The target was a PEP-CTERM protein-sorting domain-containing protein from Pseudomonadota.

Target sequence: MIATAAVTAAASSPLAAQANVEVLNEGFASLSGLTDWDRINRSVPAGIGWFQGNSDIFGAQSGAANSYAAANFLGATNGIGIVDNWLITPTLTLSGLTTLSFFTNRELVDGFDDLIEVRFSSGSGTDAAGFDTLLATIGGATDFPADWQQWSANLTVEGEGRFAFRYLGDPAVLSYVGLDTVRVVTAVPEPGGLLLLASGLGVLGLMRRRERQ

Starting minibinder sequence: RDLAEFLYEHGGKPGADPLSRAVREGVISGEVAAEVRRQYSERIADFDEDLDPEEVFREALEAARDEFEDLDEDEIEEIKERALEIYREIMGR

Co-folded model of the target and the binder:
Amino acid sequence: MIATAAVTAAASSPLAAQANVEVLNEGFASLSGLTDWDRINRSVPAGIGWFQGNSDIFGAQSGAANSYAAANFLGATNGIGIVDNWLITPTLTLSGLTTLSFFTNRELVDGFDDLIEVRFSSGSGTDAAGFDTLLATIGGATDFPADWQQWSANLTVEGEGRFAFRYLGDPAVLSYVGLDTVRVVTAVPEPGGLLLLASGLGVLGLMRRRERQ
Amino acid sequence: RDLAEFLYEHGGKPGADPLSRAVREGVISGEVAAEVRRQYSERIADFDEDLDPEEVFREALEAARDEFEDLDEDEIEEIKERALEIYREIMGR
């Protein structure tokens, strides 16, 4: 006759994964509907800003075929002058380790020099000023793949911030680029005690099992 | 008027570019395309309602003639006509 002793495994996992929160996930279904984003064309002379993707050139990374943000050499009027075309996220609240990820594509044109700079500005605003932190350069001295390519950039920040995608260069050698699936994930403040507690409970559980043996 | 406005007005899509297409199809090199774009853009910068954009594109192709290294006249004319076909497919409807 017997009572079966049940041994309860230690309640905690070995370590909780670092908690993150997604504060932005944009697939550009309707660029014109993104009233909390800023599209600022600083080209000289200023032509068309960032616009809704043209699926006759290439389809979106995900979603409907035109669901991406596009920019081209007509950022400068008639393709003359300097292209300097900005697409800026809403102000986001960030906490510690923050990861920006996005996809880029371009039309394959051998000898052309499409270029996207990815930048960050702490604080809030609705202009293109203060983006002094360069996170990535796609094109120029680095490759710009002519397929949808994912990129990511990490930074550690606290408080409000904005990300910018800047399409720039001599319009004579620019063509057409796409940007899709812009995501920002930021750390949830991790209570140091909670993480330590989870680790300690796991270790104690293992030691208790050994001693009972 | 600018080229982006022209494309919207005629049902074209932003980003339609016959020179980029011509490079992708191997009709012209990127170096030739950049020069044709400069020539085309400069000519349409003073665009008014009387200007024919296709003829301006043809003139831009001719103005870039010196970029067609190692080709004879017949080869250059063939390339120009193929680039104009691409232009018509994209810009004309």
């Amino acid at each position: 006759m017997i009572a079966t002793a049940a041994v309860t495994a230690a309640a905690s996992s070995p370590l909780a994964a670092q908690a993150n929160v997604e504060v932005l996930n944009e697939g550009f279904a309707s660029l014109s509907g993104l009233t909390d984003w800023d599209r600022i064309n600083r080209s000289v002379p200023a032509g068309i800003g960032w616009f809704q993707g043209n699926s006759d050139i290439f389809g979106a990374q995900s979603g409907a075929a035109n669901s991406y943000a596009a920019a081209n050499f007509l950022g400068a009027t008639n393709g003359i002058g300097i292209v300097d075309n900005w697409l800026i996220t809403p102000t986001l609240t960030l906490s510690g380790l923050t990861t920006l990820s996005f996809f880029t594509n371009r039309e394959l044109v051998d000898g052309f020099d499409d270029l996207i700079e990815v930048r960050f500005s702490s604080g809030s605003g609705t202009d293109a000023a203060g983006f002094d932190t360069l996170l990535a350069t796609i094109g120029g001295a680095t490759d710009f793949p002519a397929d949808w390519q994912q990129w990511s950039a990490n930074l550690t920040v606290e408080g409000e911030g904005r990300f910018a995608f800047r399409y720039l260069g001599d319009p004579a050698v620019l063509s057409y680029v796409g940007l899709d699936t812009v995501r920002v994930v930021t750390a949830v403040p991790e209570p140091g005690g909670l993480l330590l507690l989870a680790s300690g409970l796991g270790v104690l559980g293992l030691m208790r099992r050994r001693e009972r043996q | 008027r600018d080229l982006a406005e022209f494309l919207y007005e005629h049902g074209g899509k932003p980003g339609a570019d016959p020179l980029s297409r011509a490079v992708r199809e191997g009709v012209i090199s990127g170096e030739v395309a950049a020069e044709v774009r400069r020539q085309y853009s400069e000519r349409i910068a003073d665009f008014d309602e009387d200007l024919d954009p296709e003829e301006v594109f043809r003139e831009a192709l001719e103005a870039a003639r010196d970029e067609f290294e190692d080709l004879d006249e017949d080869e250059i004319e063939e390339i120009k006509e193929r680039a104009l076909e691409i232009y018509r497919e994209i810009m004309g409807r």

All structures and binding effects described here were predicted by computation rather than measured.

## Mutant 1: position 37

This mutant had isoleucine in place of Arg37, in the binder's third helix. The arginine lay against target Phe73, Phe112 and Ala172 and hydrogen-bonded to the target backbone at Pro171 and Leu174.

It came out far behind the starting design in the prediction and was dropped. No reliable bound arrangement emerged. Isoleucine is short, branched and unable to donate side-chain hydrogen bonds, so it probably could not replace arginine's hold on the target backbone.

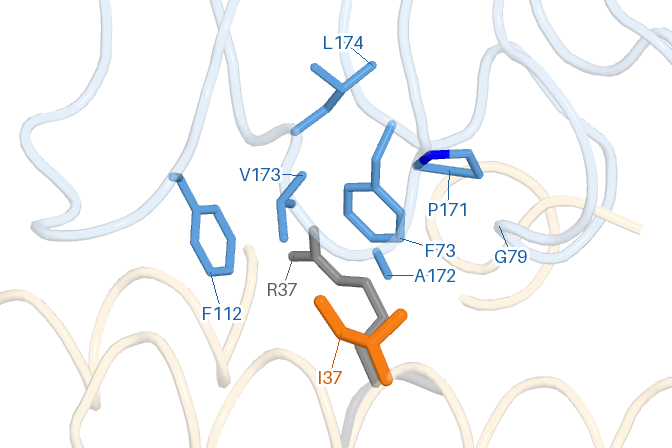
Isoleucine (orange) in place of Arg37 (gray), overlaid on the starting pose, with target residues including Phe73, Phe112, Pro171 and Leu174 in blue. Here and below, any dashes link polar atoms that lie close in one sampled model; the description keeps to bonds found in a majority of the models.

## Mutant 2: positions 13 and 47

Two binder loops changed, with asparagine in place of Lys13 and tyrosine in place of Phe47. Lys13 touched target Asn54 and formed a salt bridge with Asp56; Phe47 had no consistent target contact.

The calculation strongly disfavored the pair, leaving the starting design as the current lead. Asn13 still touched target Asn54, but the salt bridge was gone, and binder Pro14 switched its backbone hydrogen bond from target Asn54 to Asn72. The binder may have shifted, though either mutation could have been responsible.

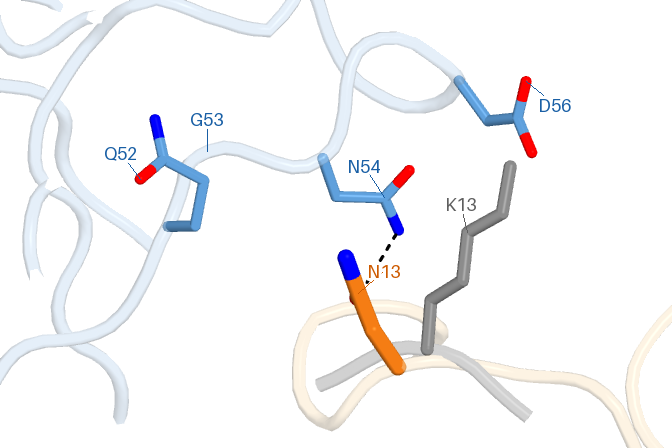
Asparagine in place of Lys13, beside target Gln52, Gly53, Asn54 and Asp56.

## Mutant 3: positions 3 and 13

Asparagine in place of Lys13 now came with asparagine in place of Leu3. That first-helix leucine rested on target Leu74, and its backbone hydrogen-bonded to target Asn78.

This mutant outperformed the starting design in silico and became the current lead. Asn3 gave up the Leu74 contact but kept the backbone bond. New hydrogen bonds joined Asn13 to target Asn54, and binder Asp2 to the backbone of target Asn78, perhaps outweighing the lost salt bridge. Neither mutation could be credited alone, but Asn13 was evidently tolerable, which cast suspicion on Tyr47 in the previous mutant.

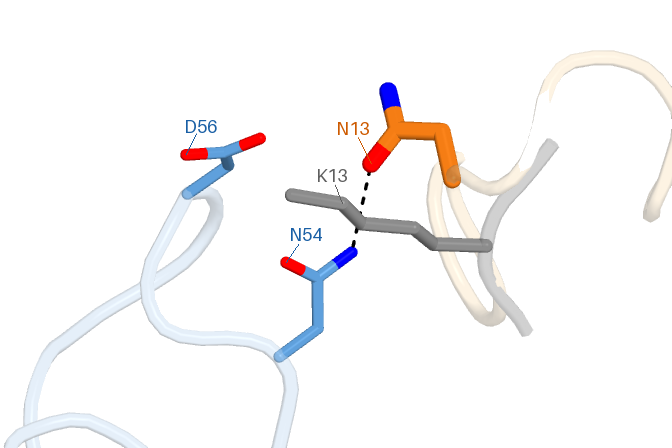
Asparagine in place of Lys13, with target Asn54 and Asp56.

## Mutant 4: positions 16, 37 and 90

The mutations were proline in place of Ala16, lysine in place of Arg37 and valine in place of Ile90. Ala16, in a loop, grazed target Asn54 and Ile57. Arg37 held the target backbone at Pro171 and Leu174, while Ile90, in the fifth helix, made no regular target contact.

The calculation favored the combination, and all three were carried forward. Pro16 settled against target Ile57 and binder Pro14 against target Ile48 and Phe51, although Asn13 lost its hydrogen bond. Lys37 reproduced arginine's contacts, as a long, positively charged donor can. Proline may have stiffened the loop in a useful shape, but its effect was not isolated.

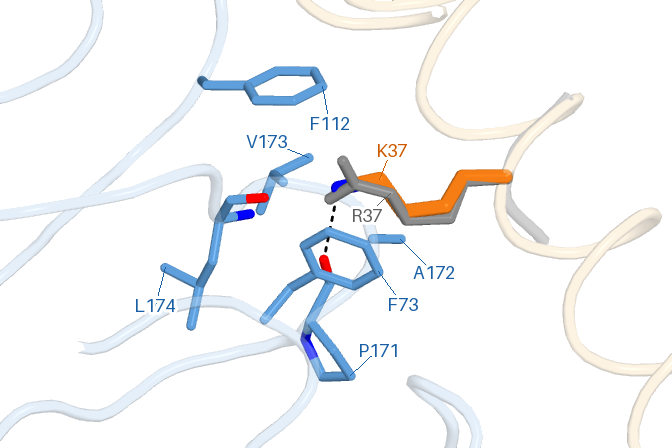
Lysine in place of Arg37, among target Phe73, Phe112, Pro171, Ala172 and Leu174.

## Mutant 5: position 6

The first helix received isoleucine in place of Phe6, which had no persistent contact with the target.

This mutant was expected to be a stronger binder and took over as the current lead. Ile6 made no lasting target contact either. Nearby, binder Asp2 gained packing against target Asn78, while binder Arg1 lost a backbone hydrogen bond to it. These small changes did not clearly explain the gain.

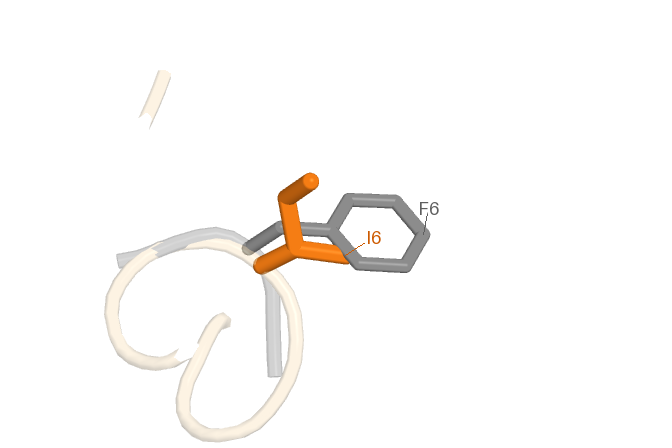
Isoleucine in place of Phe6, with no target residue near enough to draw.

## Mutant 6: positions 3 and 42

Serine in place of Asn3 was paired with phenylalanine in place of Glu42. The Asn3 backbone hydrogen-bonded to target Asn78, and Glu42, in the third helix, only brushed target Ile80.

The pair fell well behind the current lead in the prediction and was set aside. Ser3 lost the bond to Asn78, and Phe42 still only brushed Ile80. Binder Glu5, His10 and Ala34 also lost their respective contacts with target Ile48, Asp56 and Ala172, suggesting a broad loosening that the aromatic ring did not offset.

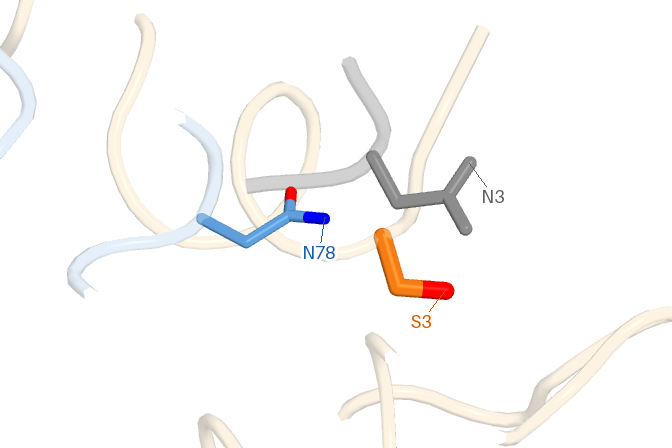
Serine in place of Asn3, near target Asn78.

## Mutant 7: positions 8, 20 and 33

Each of the first three helices changed: phenylalanine in place of Tyr8, lysine in place of Ser20 and serine in place of Ala33. Tyr8 lay against target Phe73 and Leu74, Ser20 hydrogen-bonded to target Ser175, and Ala33 touched target Phe112.

The mutant underperformed badly in silico and was not kept. Its position on the target was uncertain. Lysine may have been too long for serine's hydrogen bond, or Ser33 too polar for an aromatic neighbor; the missing tyrosine hydroxyl could also have mattered.

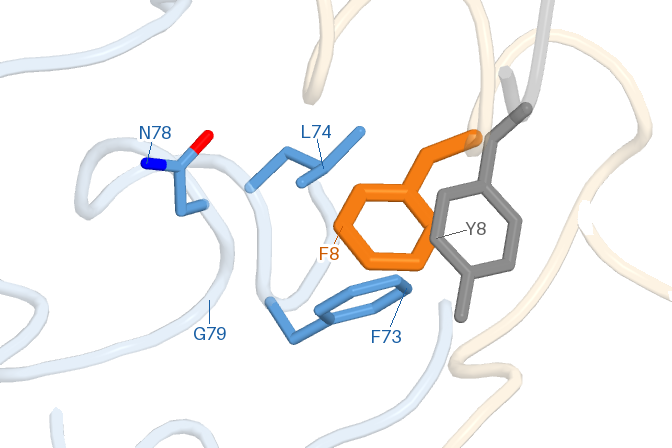
Phenylalanine in place of Tyr8, with target Phe73, Leu74, Asn78 and Gly79.

## Mutant 8: positions 10 and 33

Here the binder had lysine in place of His10, a loop residue hydrogen-bonded to target Asp56, and valine in place of Ala33, which touched target Phe112.

Expected to be a much weaker binder, it was discarded. The model gave no dependable complex. Although lysine can pair with aspartate, it may have lacked histidine's geometry, or valine may have crowded Phe112.

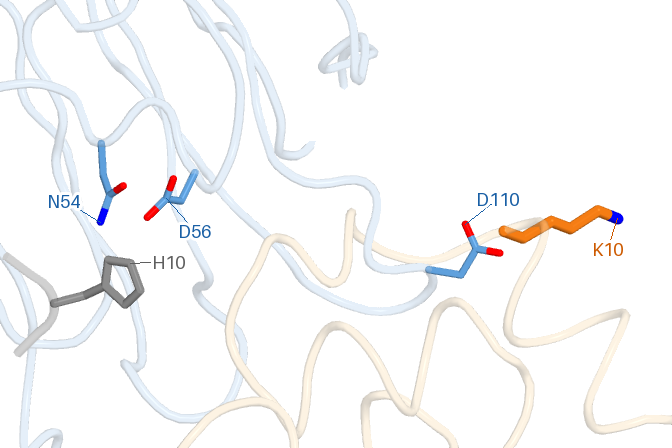
Lysine in place of His10, overlaid on the current lead's pose, with target Asn54, Asp56 and Asp110.

## Mutant 9: positions 4, 37 and 42

This mutant carried aspartate in place of Ala4, phenylalanine in place of Lys37 and arginine in place of Glu42. Ala4, in the first helix, met target Asn78 through packing and a backbone hydrogen bond. Lys37 bonded to the backbone of target Pro171 and Leu174, and Glu42 grazed target Ile80.

The calculation heavily disfavored it, and the current lead stood. No clear binding mode was found. Phenylalanine cannot supply lysine's hydrogen bonds, a plausible cause given the isoleucine result, though the other mutations may have contributed.

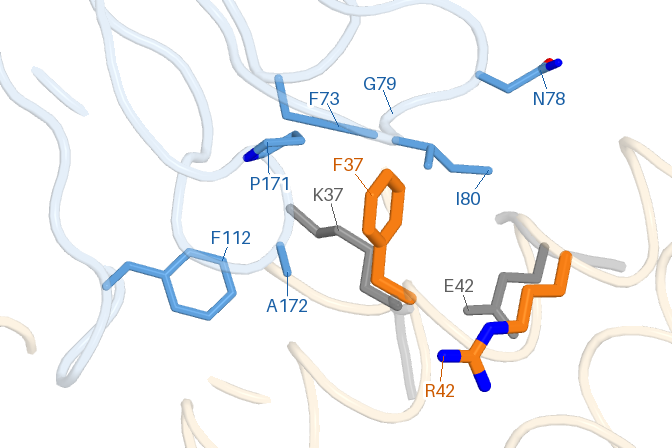
Phenylalanine in place of Lys37 and arginine in place of Glu42, overlaid on the current lead's pose near target Phe73, Ile80 and Pro171.

## Mutant 10: position 14

The sole mutation was alanine in place of Pro14, a loop residue that nestled against target Ile48 and Phe51 and made a backbone hydrogen bond to Asn54.

It came out far behind in the prediction, so proline stayed. Ala14 retained only the Phe51 contact. Binder Asp2 and Asn3 lost their hydrogen bonds to target Asn78, and binder Glu5 left target Ile48. The proline ring probably provided both nonpolar surface and rigidity that helped position the binder's N-terminal segment.

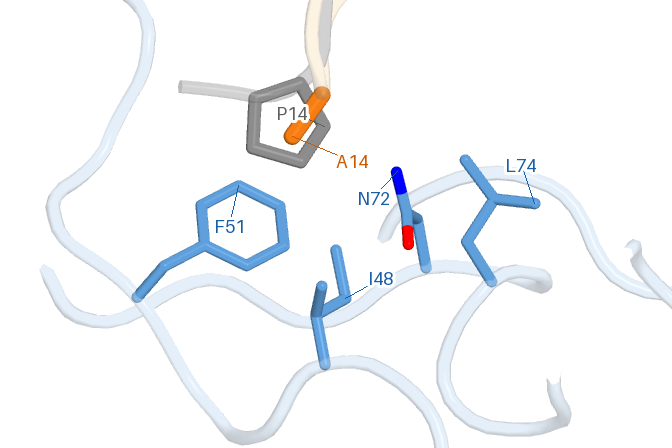
Alanine in place of Pro14, with target Ile48, Phe51, Asn72 and Leu74.

## Mutant 11: positions 2, 37 and 41

Serine in place of Asp2 and methionine in place of Ser41 accompanied phenylalanine in place of Lys37. Asp2 touched target Thr77 and Asn78, third-helix Ser41 touched target Ile80, and both hydrogen-bonded to the Asn78 backbone. Lys37 lay against target Phe73 and Ala172.

This combination greatly underperformed in silico and was dropped. It could not be placed reliably on the target. All three original side chains had bonded to target backbone, so several anchors may have been lost together.

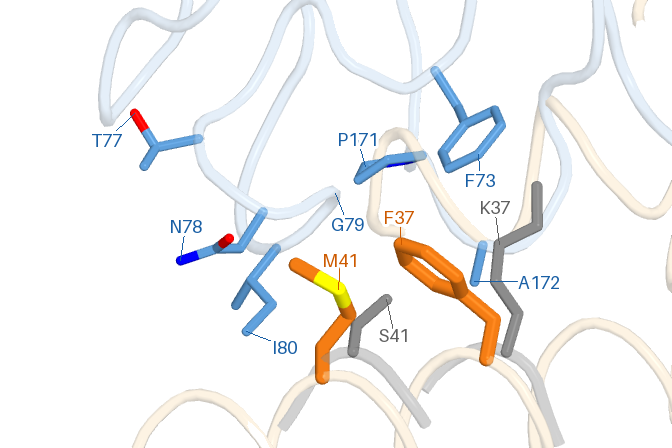
Phenylalanine in place of Lys37 and methionine in place of Ser41, overlaid on the current lead's pose near target Phe73, Asn78 and Ile80.

## Mutant 12: position 45

The third helix received leucine in place of Ala45, which sat against target Asn78.

The mutant was expected to be a far weaker binder, and alanine was retained. Leu45 touched target Ile80 instead, while binder Asp2 lost its hold on target Asn78 and binder Glu5 left target Ile48. The larger side chain probably displaced the binder's N-terminus, costing more than its new hydrophobic contact returned.

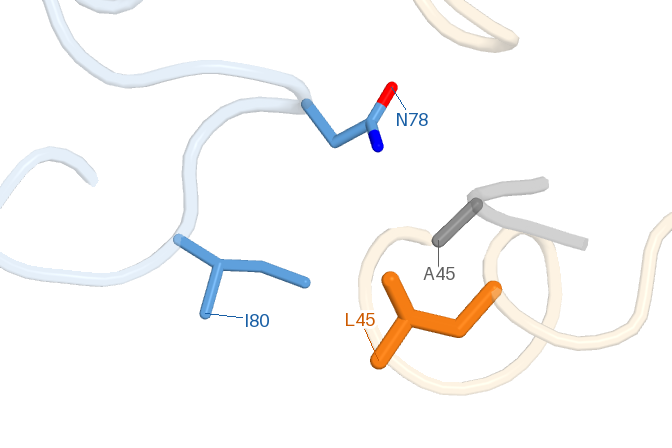
Leucine in place of Ala45, with target Asn78 and Ile80.

## Mutant 13: positions 16 and 45

The mutations were leucine in place of Pro16, which touched target Ile57, and arginine in place of Ala45, which touched target Asn78.

They were sharply disfavored by the calculation and not adopted. With no trustworthy complex to inspect, two explanations remained plausible: the loop lost proline's stiffness, or arginine, like leucine before it, was too bulky at position 45.

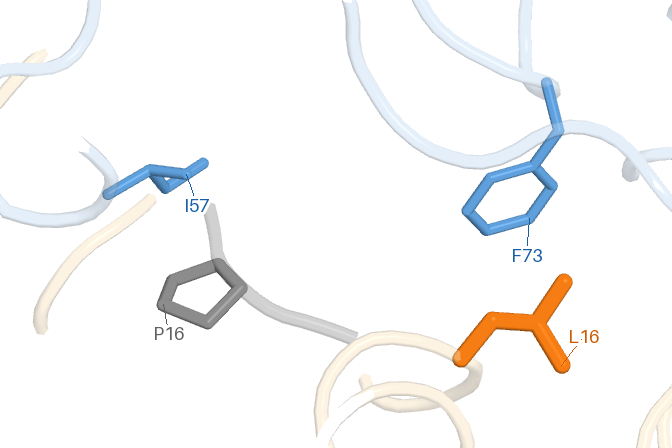
Leucine in place of Pro16, overlaid on the current lead's pose, with target Ile57 and Phe73.

## Mutant 14: position 30

This mutant had leucine in place of Gly30, a third-helix residue that only skimmed target Asp110 and Phe112.

The prediction put it far behind, and glycine stayed. No convincing bound arrangement remained. The helix probably passed too close to this target loop to fit leucine: a light contact need not mean spare room.

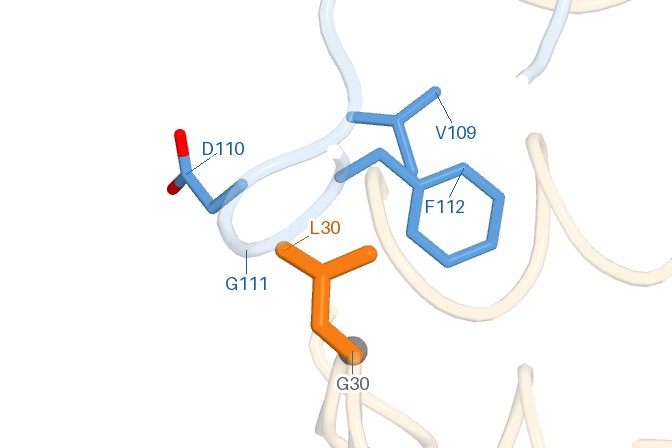
Leucine in place of Gly30, overlaid on the current lead's pose, with target Val109, Asp110, Gly111 and Phe112.

## Mutant 15: positions 3 and 24

Serine in place of Asn3 returned, with leucine in place of Arg24. Asn3 made a backbone hydrogen bond to target Asn78, and Arg24, in the second helix, formed a salt bridge with target Glu107.

In silico, the pair underperformed by a wide margin and was discarded. Ser3 and Leu24 merely grazed target Asn78 and Leu108, respectively, and binder Asp2 lost its hydrogen bond to Asn78. Losing polar links at two sites probably explained the decline.

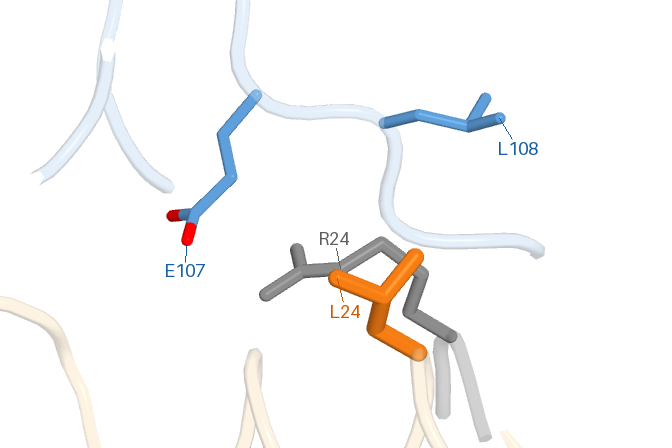
Leucine in place of Arg24, beside target Glu107 and Leu108.

## Mutant 16: positions 24, 37 and 41

The binder received glutamine in place of Arg24, threonine in place of Lys37 and aspartate in place of Ser41. Arg24 paired with target Glu107, while the other two bonded to target backbone.

It was expected to be a much weaker binder, so the current lead remained. Its placement was unresolved. Glutamine lacks the charge for a salt bridge, threonine was probably too short, and aspartate normally cannot donate a hydrogen bond as serine can. Any of these might have mattered.

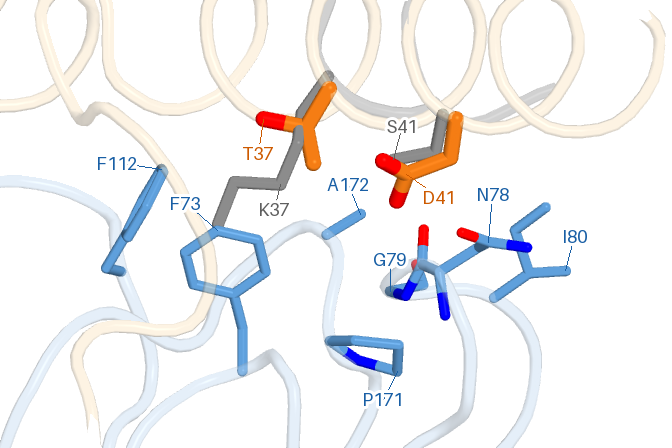
Threonine in place of Lys37 and aspartate in place of Ser41, overlaid on the current lead's pose near target Phe73, Asn78 and Pro171.

## Mutant 17: positions 14, 37 and 41

This mutant combined aspartate in place of Pro14, alanine in place of Lys37 and methionine in place of Ser41. Pro14 touched target Ile48 and Phe51, Lys37 bonded to target Pro171 and Leu174, and Ser41 to target Asn78.

The calculation strongly disfavored the set, and none was kept. No credible complex formed in the model, perhaps because a charge now faced a nonpolar patch and two hydrogen-bonding side chains were missing.

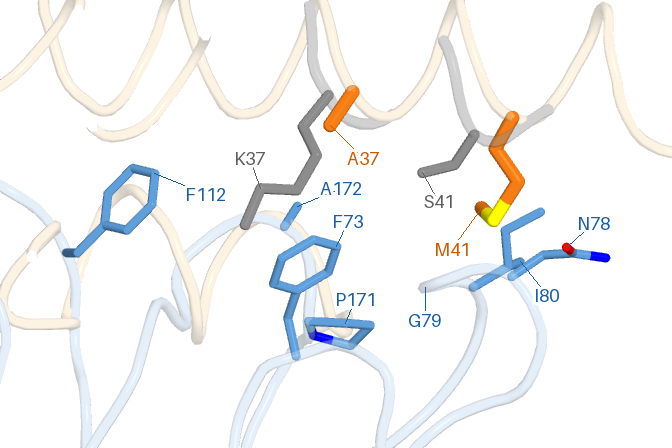
Alanine in place of Lys37 and methionine in place of Ser41, overlaid on the current lead's pose near target Phe73, Asn78 and Ala172.

## Mutant 18: positions 8, 16 and 45

Phenylalanine in place of Tyr8 came with glutamate in place of Pro16 and glycine in place of Ala45. Tyr8 touched target Phe73 and Leu74, Pro16 target Ile57, and Ala45 target Asn78.

The mutant came out well behind in the prediction and was dropped. Its binding mode was unclear. Glutamate may have suited Ile57 poorly, and glycine tends to destabilize helices. Phe8 had appeared in two disfavored mutants but never alone, so its role stayed uncertain.

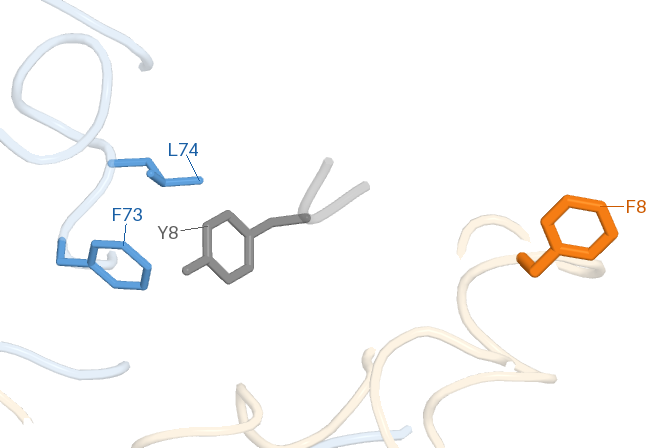
Phenylalanine in place of Tyr8, overlaid on the current lead's pose, with target Phe73 and Leu74.

## The resulting design

Mutant 5 was the best overall and was expected to be a far stronger binder than the starting design. Its accumulated substitutions were Asn3, Ile6, Asn13, Pro16, Lys37 and Val90.

Final sequence: RDNAEILYEHGGNPGPDPLSRAVREGVISGEVAAEVKRQYSERIADFDEDLDPEEVFREALEAARDEFEDLDEDEIEEIKERALEIYREVMGR

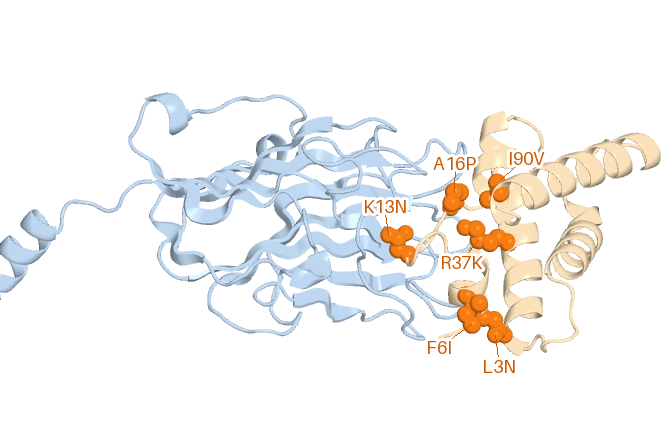
The whole final complex, with the target pale blue, the binder pale orange and side chains that differ from the start as orange spheres.

On this target surface, made mostly of loops, the predictions favored a long, positive hydrogen-bond donor at binder position 37, reaching past target Phe73 to the backbone of Pro171 and Leu174. Lysine and arginine both served. They also favored proline at position 14, against target Ile48 and Phe51, small residues at positions 30 and 45, and isoleucine over phenylalanine at position 6, outside the direct interface.

With less certainty, because these positions changed only in combinations, the predictions favored Pro16 against target Ile57, Tyr8 against target Phe73 and Leu74, and Ala33 against target Phe112. The same held for binder Asp2, Asn3, Ala4 and Ser41 hydrogen-bonding around target Asn78, and for binder His10, Ser20 and Arg24 as polar partners of target Asp56, Ser175 and Glu107, respectively. The changes to avoid, by these predictions, were trading polar anchors for hydrophobic side chains, removing the loop prolines and adding bulk where the third helix ran close to the target.